# Side-chain requirements for a nanobody directed against Gar1

## The starting interface

The starting design was a nanobody that sat with its CDR3 loop across the β-strands of Gar1, an H/ACA RNA-protein complex component from Archaeoglobaceae. All structures and effects described here were computed, not measured, and real binding may differ.

Target sequence: MLKRIGIVAKISKTGNIIVKAEYVPKIGADVVDKRLRKIGYVYDVIGPVSQPYVVVRPKDKNPDLSGSELFVVIEDGRGGKGKGKGGRKKGGRKGEGSRKGRNR

Starting nanobody: QVQLVESGGGLVQAGGSLRLSCAASRRTFRLLLMAWFRQAPGKEREFVAKIDLDDGSTTYGDSVKGRFTISRDNAEYLVYLQMDSLKPEDTAVYYCAANRVPLDFNDAELFSYWGQGTQVTVSS

Here is the predicted structure of the unmutated complex.
């Protein structure tokens, strides 16, 4: 499932993308644009709690993304029910032991 | 959370010098960027200086370049601001700020951790 992070506010000289966040994603989550093109991944979350910013490290150089919306894929193993097959991977995820971890 | 504590503020004559210190209280929590900002009454918070704790590089605001020097202790949890040739317009509350990642931006809104500030007053 895709979740909108917010709008790109700045792009650093090294290409890191700073997103003014409306939603705070997990570190390491994949970041895509509205066309589902992979942009990079969540490197960190910075700024005050009242207005966080997400630092995205790009997969490839030189996108001009100022003003664009960016999204994360939120079906990671923490909250997803794997749709793998076999998988067998079980959703010990609901096991509760992992109390609601607080994101920053 | 990380707690930053500034010290070293006070009253100094124009042309004088003062050294500010910023200590971070959480040693198991790495900080990779530390900075100084200042705010004079009725003005917006202004970037003063920053130091990248990963590679040691420093950046200064135009109004203080050549007069102020940011440096760090070897312990990486203590950062200094040496302020020389002080002017009355340097009067402000000085704030220490920090992030866990390095940034090439000087915007206060991008900094995660803040101290409570120390007053510097430069008399004519």
């Amino acid at each position: 499932m895709l979740k909108r992070i917010g709008i790109v506010a700045k792009i650093s000289k090294t290409g890191n993308i700073i997103v003014k966040a409306e939603y705070v994603p997990k570190i390491g989550a994949d970041v895509v644009d509205k066309r589902l093109r992979k942009i990079g991944y969540v490197y960190d979350v910075i700024g005050p709690v009242s207005q966080p910013y997400v630092v995205v490290r790009p997969k490839d150089k030189n996108p001009d993304l100022s003003g664009s919306e960016l999204f994360v894929v939120i079906e990671d193993g923490r909250g997803g029910k794997g749709k793998g097959k076999g998988g067998r991977k079980k959703g010990g995820r609901k096991g509760e032991g992992s109390r609601k971890g607080r994101n920053r | 959370q990380v707690q930053l504590v500034e010290s070293g503020g006070g009253l100094v004559q124009a042309g004088g010098s003062l050294r500010l210190s910023c200590a971070a209280s959480r040693r198991t929590f790495r900080l990779l960027l530390m900075a100084w900002f200042r705010q004079a009454p009725g003005k917006e918070r202004e970037f003063v200086a920053k130091i990248d704790l990963d590679d040691g590089s420093t950046t200064y605001g135009d109004s203080v370049k050549g007069r102020f020097t940011i440096s760090r202790d070897n312990a990486e949890y203590l950062v200094y601001l040496q302020m020389d040739s002080l002017k009355p317009e340097d009067t402000a509350v000085y704030y220490c700020a920090a992030n866990r990642v390095p940034l090439d931006f000087n915007d206060a809104e991008l900094f995660s951790y803040w101290g409570q500030g120390t007053q510097v007053t430069v008399s004519s």

Numbering runs sequentially along each chain and follows no antibody scheme. The binder's Phe105 lay against target Lys10, Ile11, Ser12 and Ile18, while its Leu103 and Leu110 met target Ile46. Around these contacts, binder Arg100 and Asp107 formed salt bridges with target Asp44 and Lys10, respectively. Each variant was built on the current lead, initially this design, and compared with it. All mutations were in the binder.

## The CDR3 loop and its surroundings

The first variant was Leu103Phe + Asp104Glu + Asp107Glu + Ser112Lys. Leu103 had touched target Ile46, Asp104 had met Ser12 and the Lys13 backbone, Asp107 had paired with Lys10, and Ser112 had hydrogen-bonded to the Gly47 backbone. Bearing these substitutions, the binder was predicted to bind more strongly, and it became the current lead. In a shifted pose, Phe103 rested on target Ile18, Glu104 added contact with Lys13, and Glu107 kept the salt bridge. Lys112 lay along target Val45 and Ile46, hydrogen-bonded to the Val45 backbone and paired with Asp44, which lost its contacts with binder Val101 and its bridge to Arg100. Longer side chains may have reached the target more easily, although no single mutation could be credited.

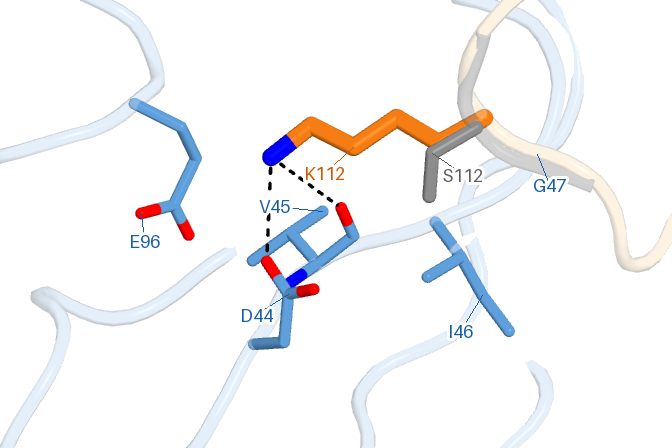
Ser112Lys near target Asp44, Val45, Ile46 and Gly47, with the old binder laid onto the new pose, the old side chain gray, the new one orange and target residues blue. Only one of the repeated predictions is pictured each time, with dashes for its possible hydrogen bonds; the description keeps to bonds found in a majority of the models.

In Arg100Trp + Glu104Arg + Leu110Met + Tyr113Arg, the outgoing Arg100 had grazed target Tyr43 and Asp44, Glu104 had met Ser12 and Lys13, Leu110 had touched Lys10 and Tyr53, and Tyr113 had no steady partner. For the complex, this combination was predicted to reduce affinity severely. No reliable pose emerged. An arginine beside target Lys13 may have introduced charge repulsion, among other possible causes.

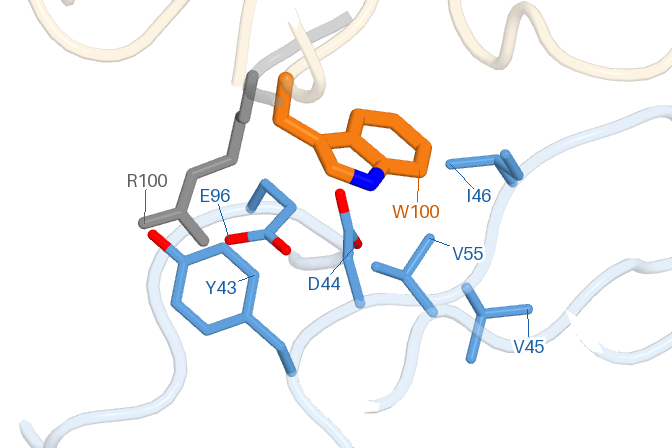
Arg100Trp, overlaid on the earlier pose, near target Tyr43, Asp44 and Val55.

Leu32Lys + Arg100His replaced a CDR1 leucine with no steady target contact and the same peripheral arginine. The prediction suggested that the pair might render the binder more potent, and this variant became the current lead. Lys32 stayed clear of the target, His100 only brushed Asp44, and binder Val101 regained contact with Asp44. These small differences did not clearly explain the gain.

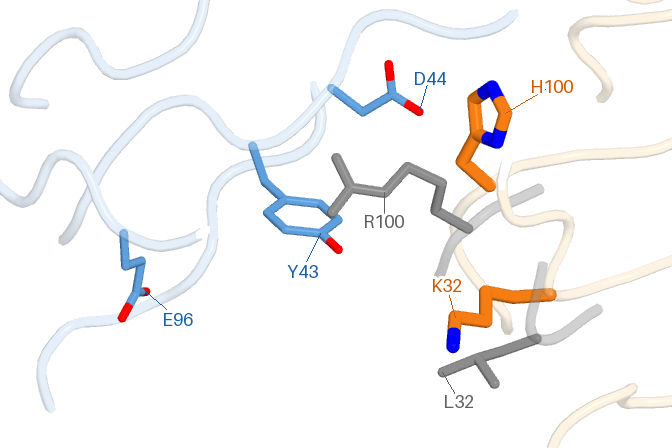
Arg100His and Leu32Lys, shown with target Tyr43 and Asp44.

Pro102Ala + Phe111Leu altered a proline without a steady partner and a phenylalanine that skimmed target Gly47. With respect to this pair, predicted binding improved, and both mutations were carried forward. Ala102 remained out of contact, but Leu111 formed a backbone-to-backbone hydrogen bond with Gly47. Binder His100 gained a backbone hydrogen bond to target Tyr43, Leu110 touched Ile46 again, and Lys112 took up packing against Asp44 as Val101 left it. Removing a rigid proline and a bulky ring may have let the loop settle more closely.

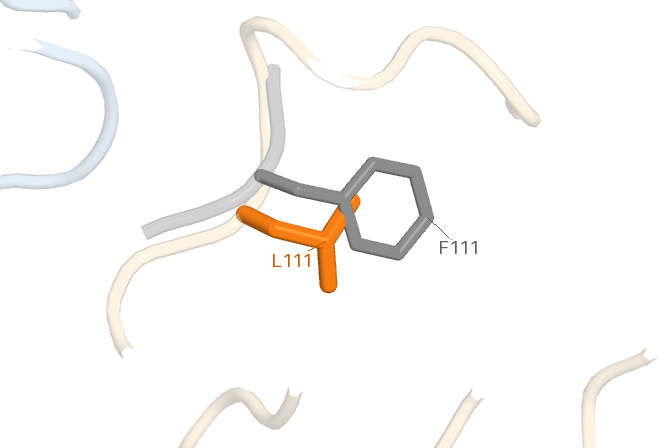
Phe111Leu, with no target residue near enough to be drawn.

## Contacts around Lys10, Ile18 and Tyr53 of the target

Asn99Asp + Phe105Tyr changed an asparagine at the fringe of target Ile46 and the ring lying on Lys10, Ile11, Ser12 and Ile18. With these mutations, the predicted complex seemed far more loosely bound, and the binder could not be placed with confidence. Both added polarity near isoleucines, and a hydroxyl or carboxylate is costly to bury without a partner.

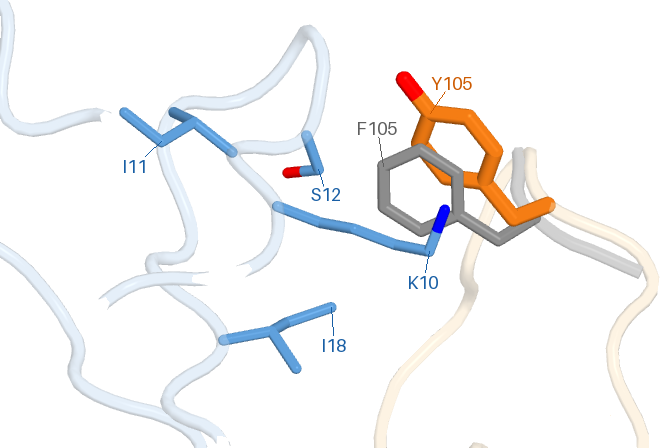
Phe105Tyr, overlaid on the earlier pose, beside target Lys10, Ile11, Ser12 and Ile18.

Val101Met + Leu110Met replaced a valine resting on target Tyr43 and Val55 and a leucine touching Lys10, Ile46 and Tyr53. Bearing both methionines, the binder was predicted to bind much less strongly. Met101 kept the valine's partners, whereas Met110 exchanged Ile46 for Ile18. The hydrogen bonds from binder His100 to target Tyr43 and from binder Glu109 to target Tyr53 disappeared, as did the contact of Phe105 with target Ile11. The longer chains probably preserved hydrophobic contact at the expense of their neighbours' fit.

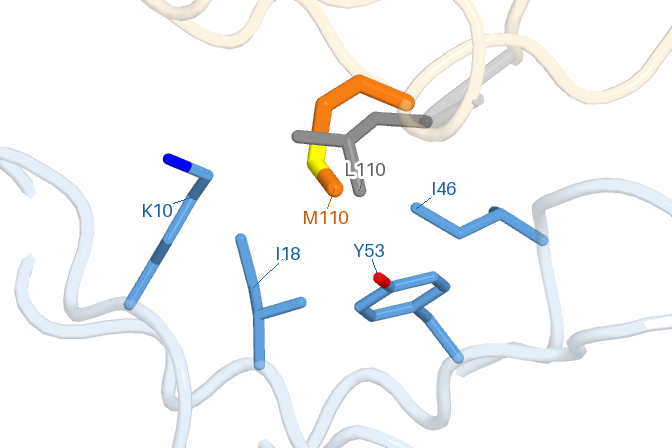
Leu110Met among target Lys10, Ile18, Ile46 and Tyr53.

In Glu104Val + Leu111Ile, the glutamate had met target Ser12 and hydrogen-bonded to the Lys13 backbone, while the leucine had held Gly47 through its own backbone. This variant was predicted to be strongly affinity-reducing and gave no dependable pose. Valine lacks a hydrogen-bonding side chain, and both newcomers branch at the β-carbon, which may have constrained the loop.

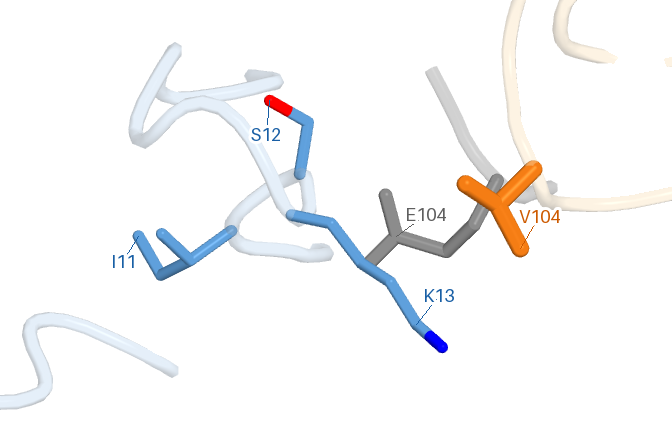
Glu104Val beside target Ile11, Ser12 and Lys13.

Phe105Leu + Glu107Leu altered the ring spanning target Lys10 to Ser12 and Ile18, along with the glutamate paired with Lys10. In the prediction, these changes appeared to render the binder far less potent, and its position became uncertain. Leucine could presumably replace neither the broad aromatic face nor the negative charge.

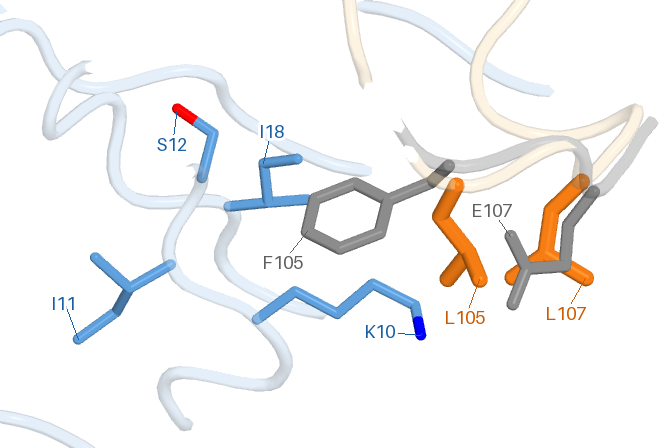
Phe105Leu and Glu107Leu, overlaid on the earlier pose, near target Lys10, Ser12 and Ile18.

## The target strand from Tyr43 to Ile46 and its neighbours

Val101Ile + Glu107Ser + Leu110Met + Lys112Arg involved the binder's hydrophobic contacts around target Tyr43 and Tyr53 and its salt bridges to Lys10 and Asp44. In this case, predicted binding became much worse, and no arrangement could be trusted. Arginine retained the positive charge, but serine could not form a salt bridge, and the reshaped hydrophobic residues may have added to the cost.

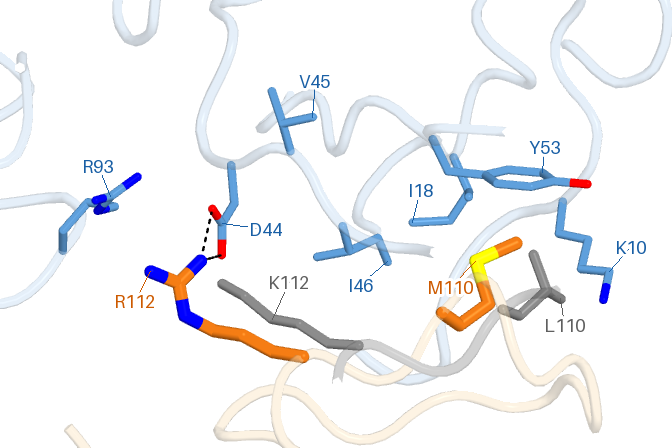
Lys112Arg and Leu110Met near target Lys10, Asp44, Ile46 and Tyr53.

In Glu104Ser + Phe105Tyr + Glu109Gly + Lys112Met, the original residues had respectively engaged target Ser12 and Lys13, the surface around Ile18, Tyr53, and Asp44 with Ile46. With this set, the modelled complex seemed far looser and lacked a well-defined pose. Glycine has no side chain to offer Tyr53 and methionine no charge for Asp44, so several polar attachments were probably lost together.

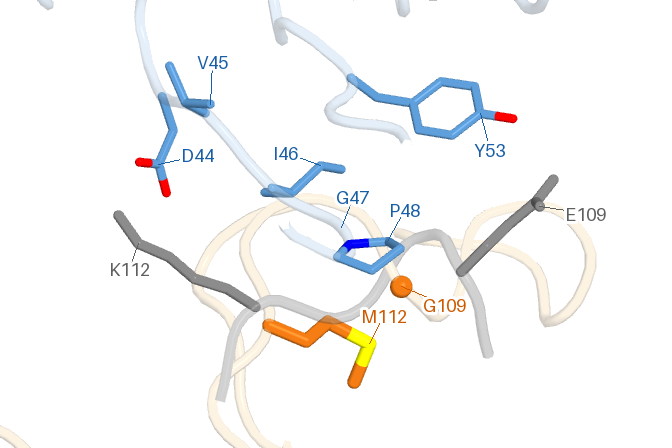
Lys112Met and Glu109Gly, overlaid on the earlier pose, near target Asp44, Ile46 and Tyr53.

Val101Ile + Leu110Ile enlarged the residue on target Tyr43 and Val55 and moved the branch point of the one touching Lys10, Ile46 and Tyr53. Bearing these isoleucines, the binder was expected to bind far less strongly, and it found no convincing placement. Since hydrophobicity was conserved, shape seemed to matter at one or both sites.

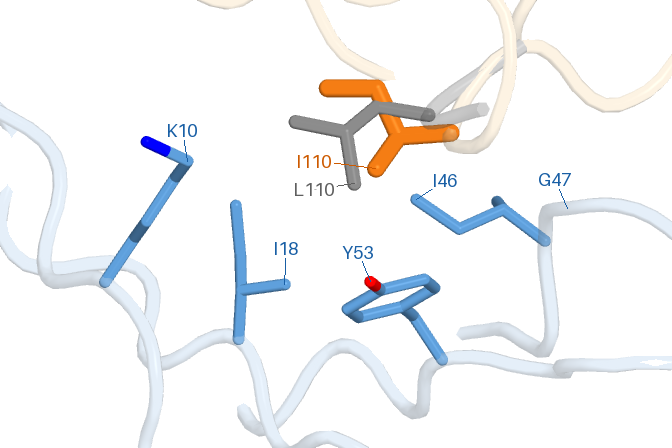
Leu110Ile, overlaid on the earlier pose, among target Lys10, Ile18, Ile46 and Tyr53.

Asn99Leu + Leu111Gln exchanged residues that had lightly touched target Ile46 and bonded to the Gly47 backbone. For the complex, this was computed to be a large affinity-reducing change, with the binding geometry unresolved. Glutamine could in principle make the same backbone bond, so the contacts offered no clear explanation.

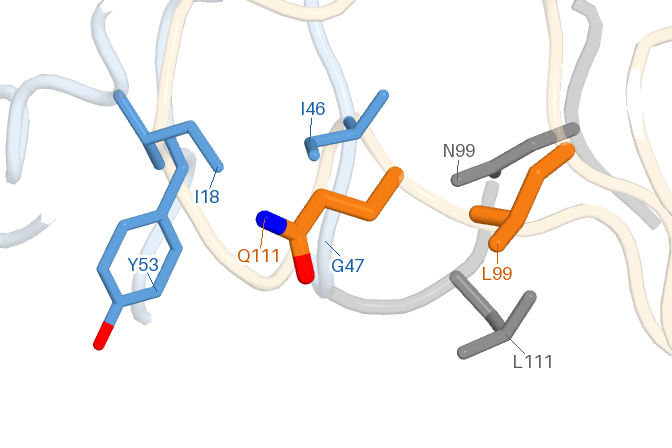
Leu111Gln and Asn99Leu, overlaid on the earlier pose, near target Ile46, Gly47 and Tyr53.

Leu111Gly + Lys112Thr shortened adjacent residues, the first bonded to target Gly47 and the second lying against Ile46 while pairing with Asp44. The pair was predicted to render the binder much less potent, and no credible pose remained. Threonine lacks lysine's reach and charge, and glycine may have made this stretch too flexible.

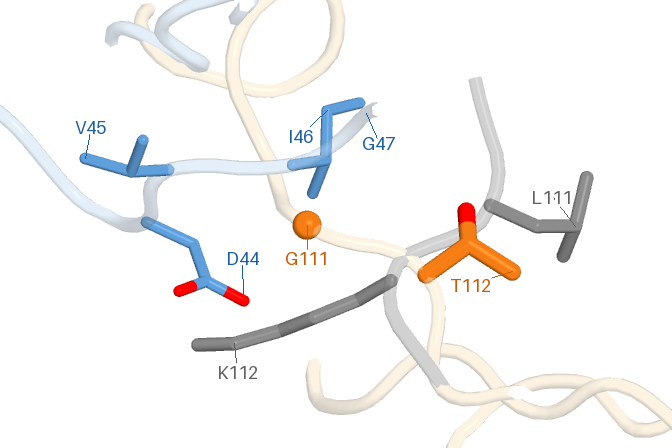
Lys112Thr and Leu111Gly, overlaid on the earlier pose, along target Asp44 to Gly47.

Asn99Phe + Phe103Val + Glu107Trp + Lys112Asp affected the slight contact with target Ile46, the ring now covering Ile18 and Ile46, and the bridges to Lys10 and Asp44. Here, predicted binding deteriorated sharply, and the binder's placement was unreliable. Aspartate would be expected to repel target Asp44, while valine offered less surface and tryptophan no charge.

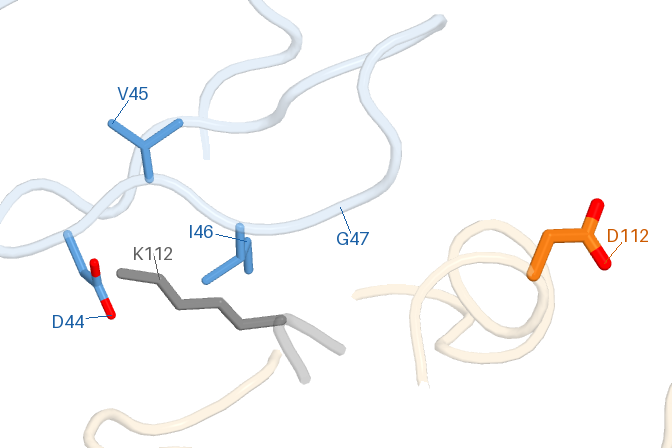
Lys112Asp, overlaid on the earlier pose, beside target Asp44, Val45 and Ile46.

## The aromatic contacts and their flanks

Phe103Leu + Phe105Leu replaced both rings that met target Ile18, the first also touching Ile46 and the second Lys10 to Ser12. With two leucines, the predicted complex seemed much more loosely bound and could not be modelled confidently. The smaller side chains probably covered this shared hydrophobic surface poorly.

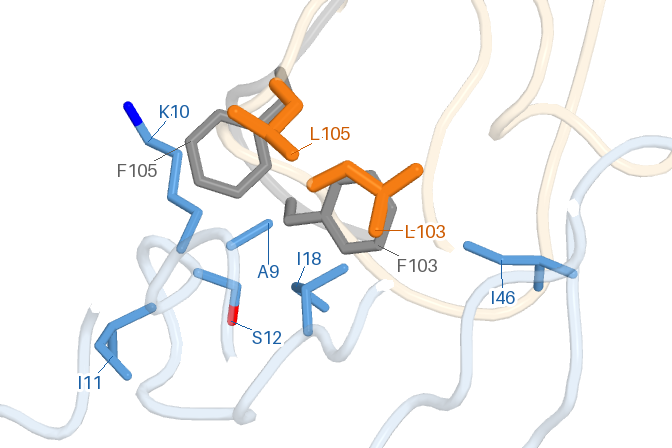
Phe105Leu and Phe103Leu near target Lys10, Ser12, Ile18 and Ile46.

In His100Arg + Phe103Leu + Glu104Asp + Leu111Met, the outgoing residues had engaged target Tyr43, Ile18 with Ile46, Ser12 with Lys13, and Gly47, respectively. Bearing these substitutions, the binder was predicted to bind less strongly. Arg100 and Asp104 preserved their predecessors' contacts, but Leu103 no longer reached Ile46, Met111 lost the Gly47 hydrogen bond, and binder Phe105 drew away from Ile18. Thinner packing and the missing bond plausibly explained the decline. That a pose survived with Leu103 hinted that Phe105 was the less replaceable ring.

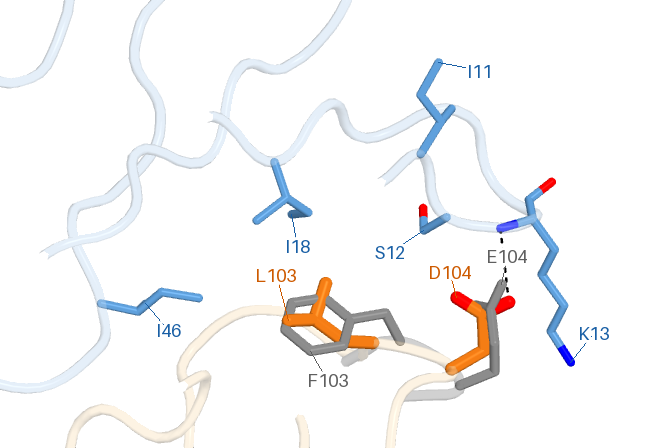
Glu104Asp and Phe103Leu near target Ser12, Lys13, Ile18 and Ile46.

Ala102Leu + Phe105Ile + Glu107Leu + Leu111Phe changed a non-contacting alanine, the ring over target Lys10 to Ser12 and Ile18, the partner of Lys10, and the residue bonded to Gly47. The variant was predicted to reduce affinity greatly and yielded no secure pose. As with Phe105Leu + Glu107Leu, losing both ring and charge beside Lys10 was a likely contributor.

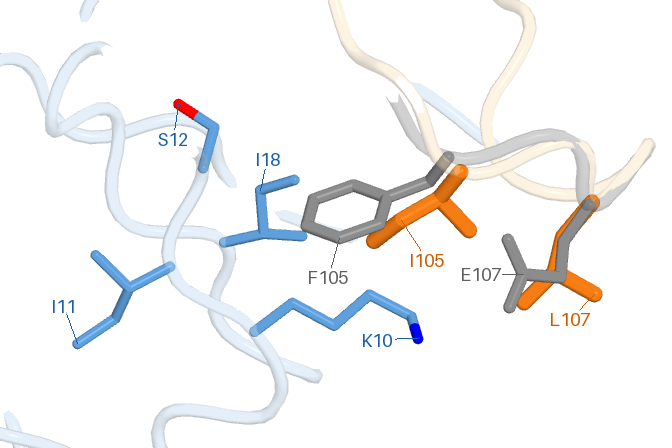
Phe105Ile and Glu107Leu, overlaid on the earlier pose, near target Lys10, Ser12 and Ile18.

Val101Ser + Glu109Phe replaced the valine on target Tyr43 and Val55 and the glutamate that lay against Tyr53 and hydrogen-bonded to it. These mutations were computed to leave the binder far less potent, with its orientation undetermined. Serine probably supplied too little hydrophobic surface, and phenylalanine could not reproduce the hydrogen bond.

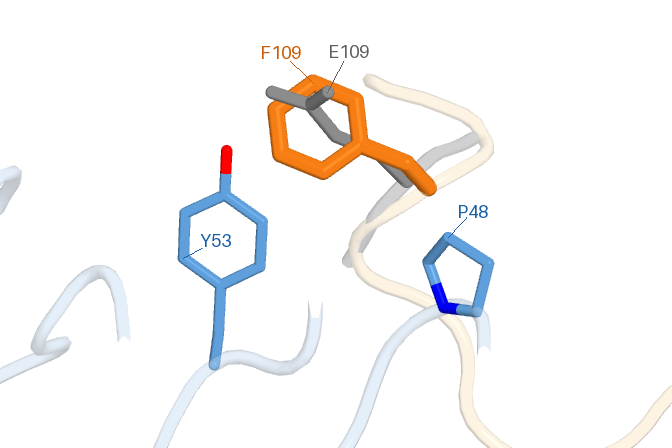
Glu109Phe, overlaid on the earlier pose, beside target Pro48 and Tyr53.

## What the target favors in a binder

The best design carried Leu32Lys + Arg100His + Pro102Ala + Leu103Phe + Asp104Glu + Asp107Glu + Phe111Leu + Ser112Lys. It had a confidently modelled interface and was predicted to bind far better than the starting nanobody.

Final nanobody: QVQLVESGGGLVQAGGSLRLSCAASRRTFRLKLMAWFRQAPGKEREFVAKIDLDDGSTTYGDSVKGRFTISRDNAEYLVYLQMDSLKPEDTAVYYCAANHVAFEFNEAELLKYWGQGTQVTVSS

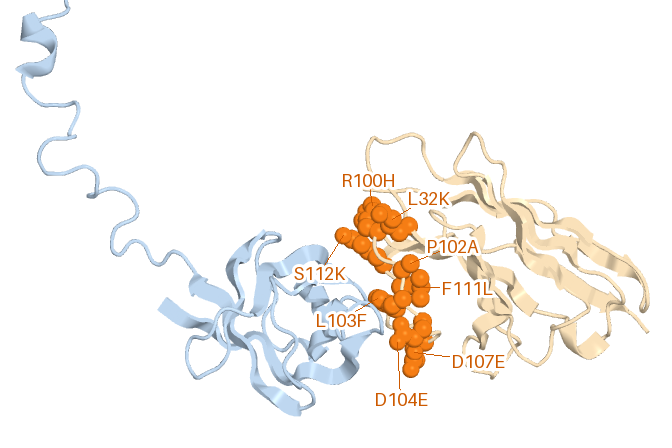
The final complex, with the target pale blue, the binder pale orange and side chains that differ from the start as orange spheres.

Because mutations always came in groups, preferences at single positions remain inferences. The predictions favored a closely fitted hydrophobic centre, with binder Phe103 and Phe105 over target Ile18, Leu110 against Lys10, Ile46 and Tyr53, and a compact Val101 on Tyr43 and Val55. Around it they favored complementary polar groups: an acid at binder position 107 for target Lys10, lysine at 112 for Asp44, and glutamates at 104 and 109 for the Lys13 backbone and Tyr53. Backbone hydrogen bonds involving binder His100 and Leu111 completed the interface at target Tyr43 and Gly47, in a loop with a small alanine at 102.

The predictions disfavored variants that removed either aromatic ring, added a hydroxyl to Phe105, or neutralized or reversed the salt-bridging charges. Even conservative exchanges at binder positions 101 and 110 accompanied large predicted losses, suggesting that this surface calls for the matching shape as well as hydrophobicity.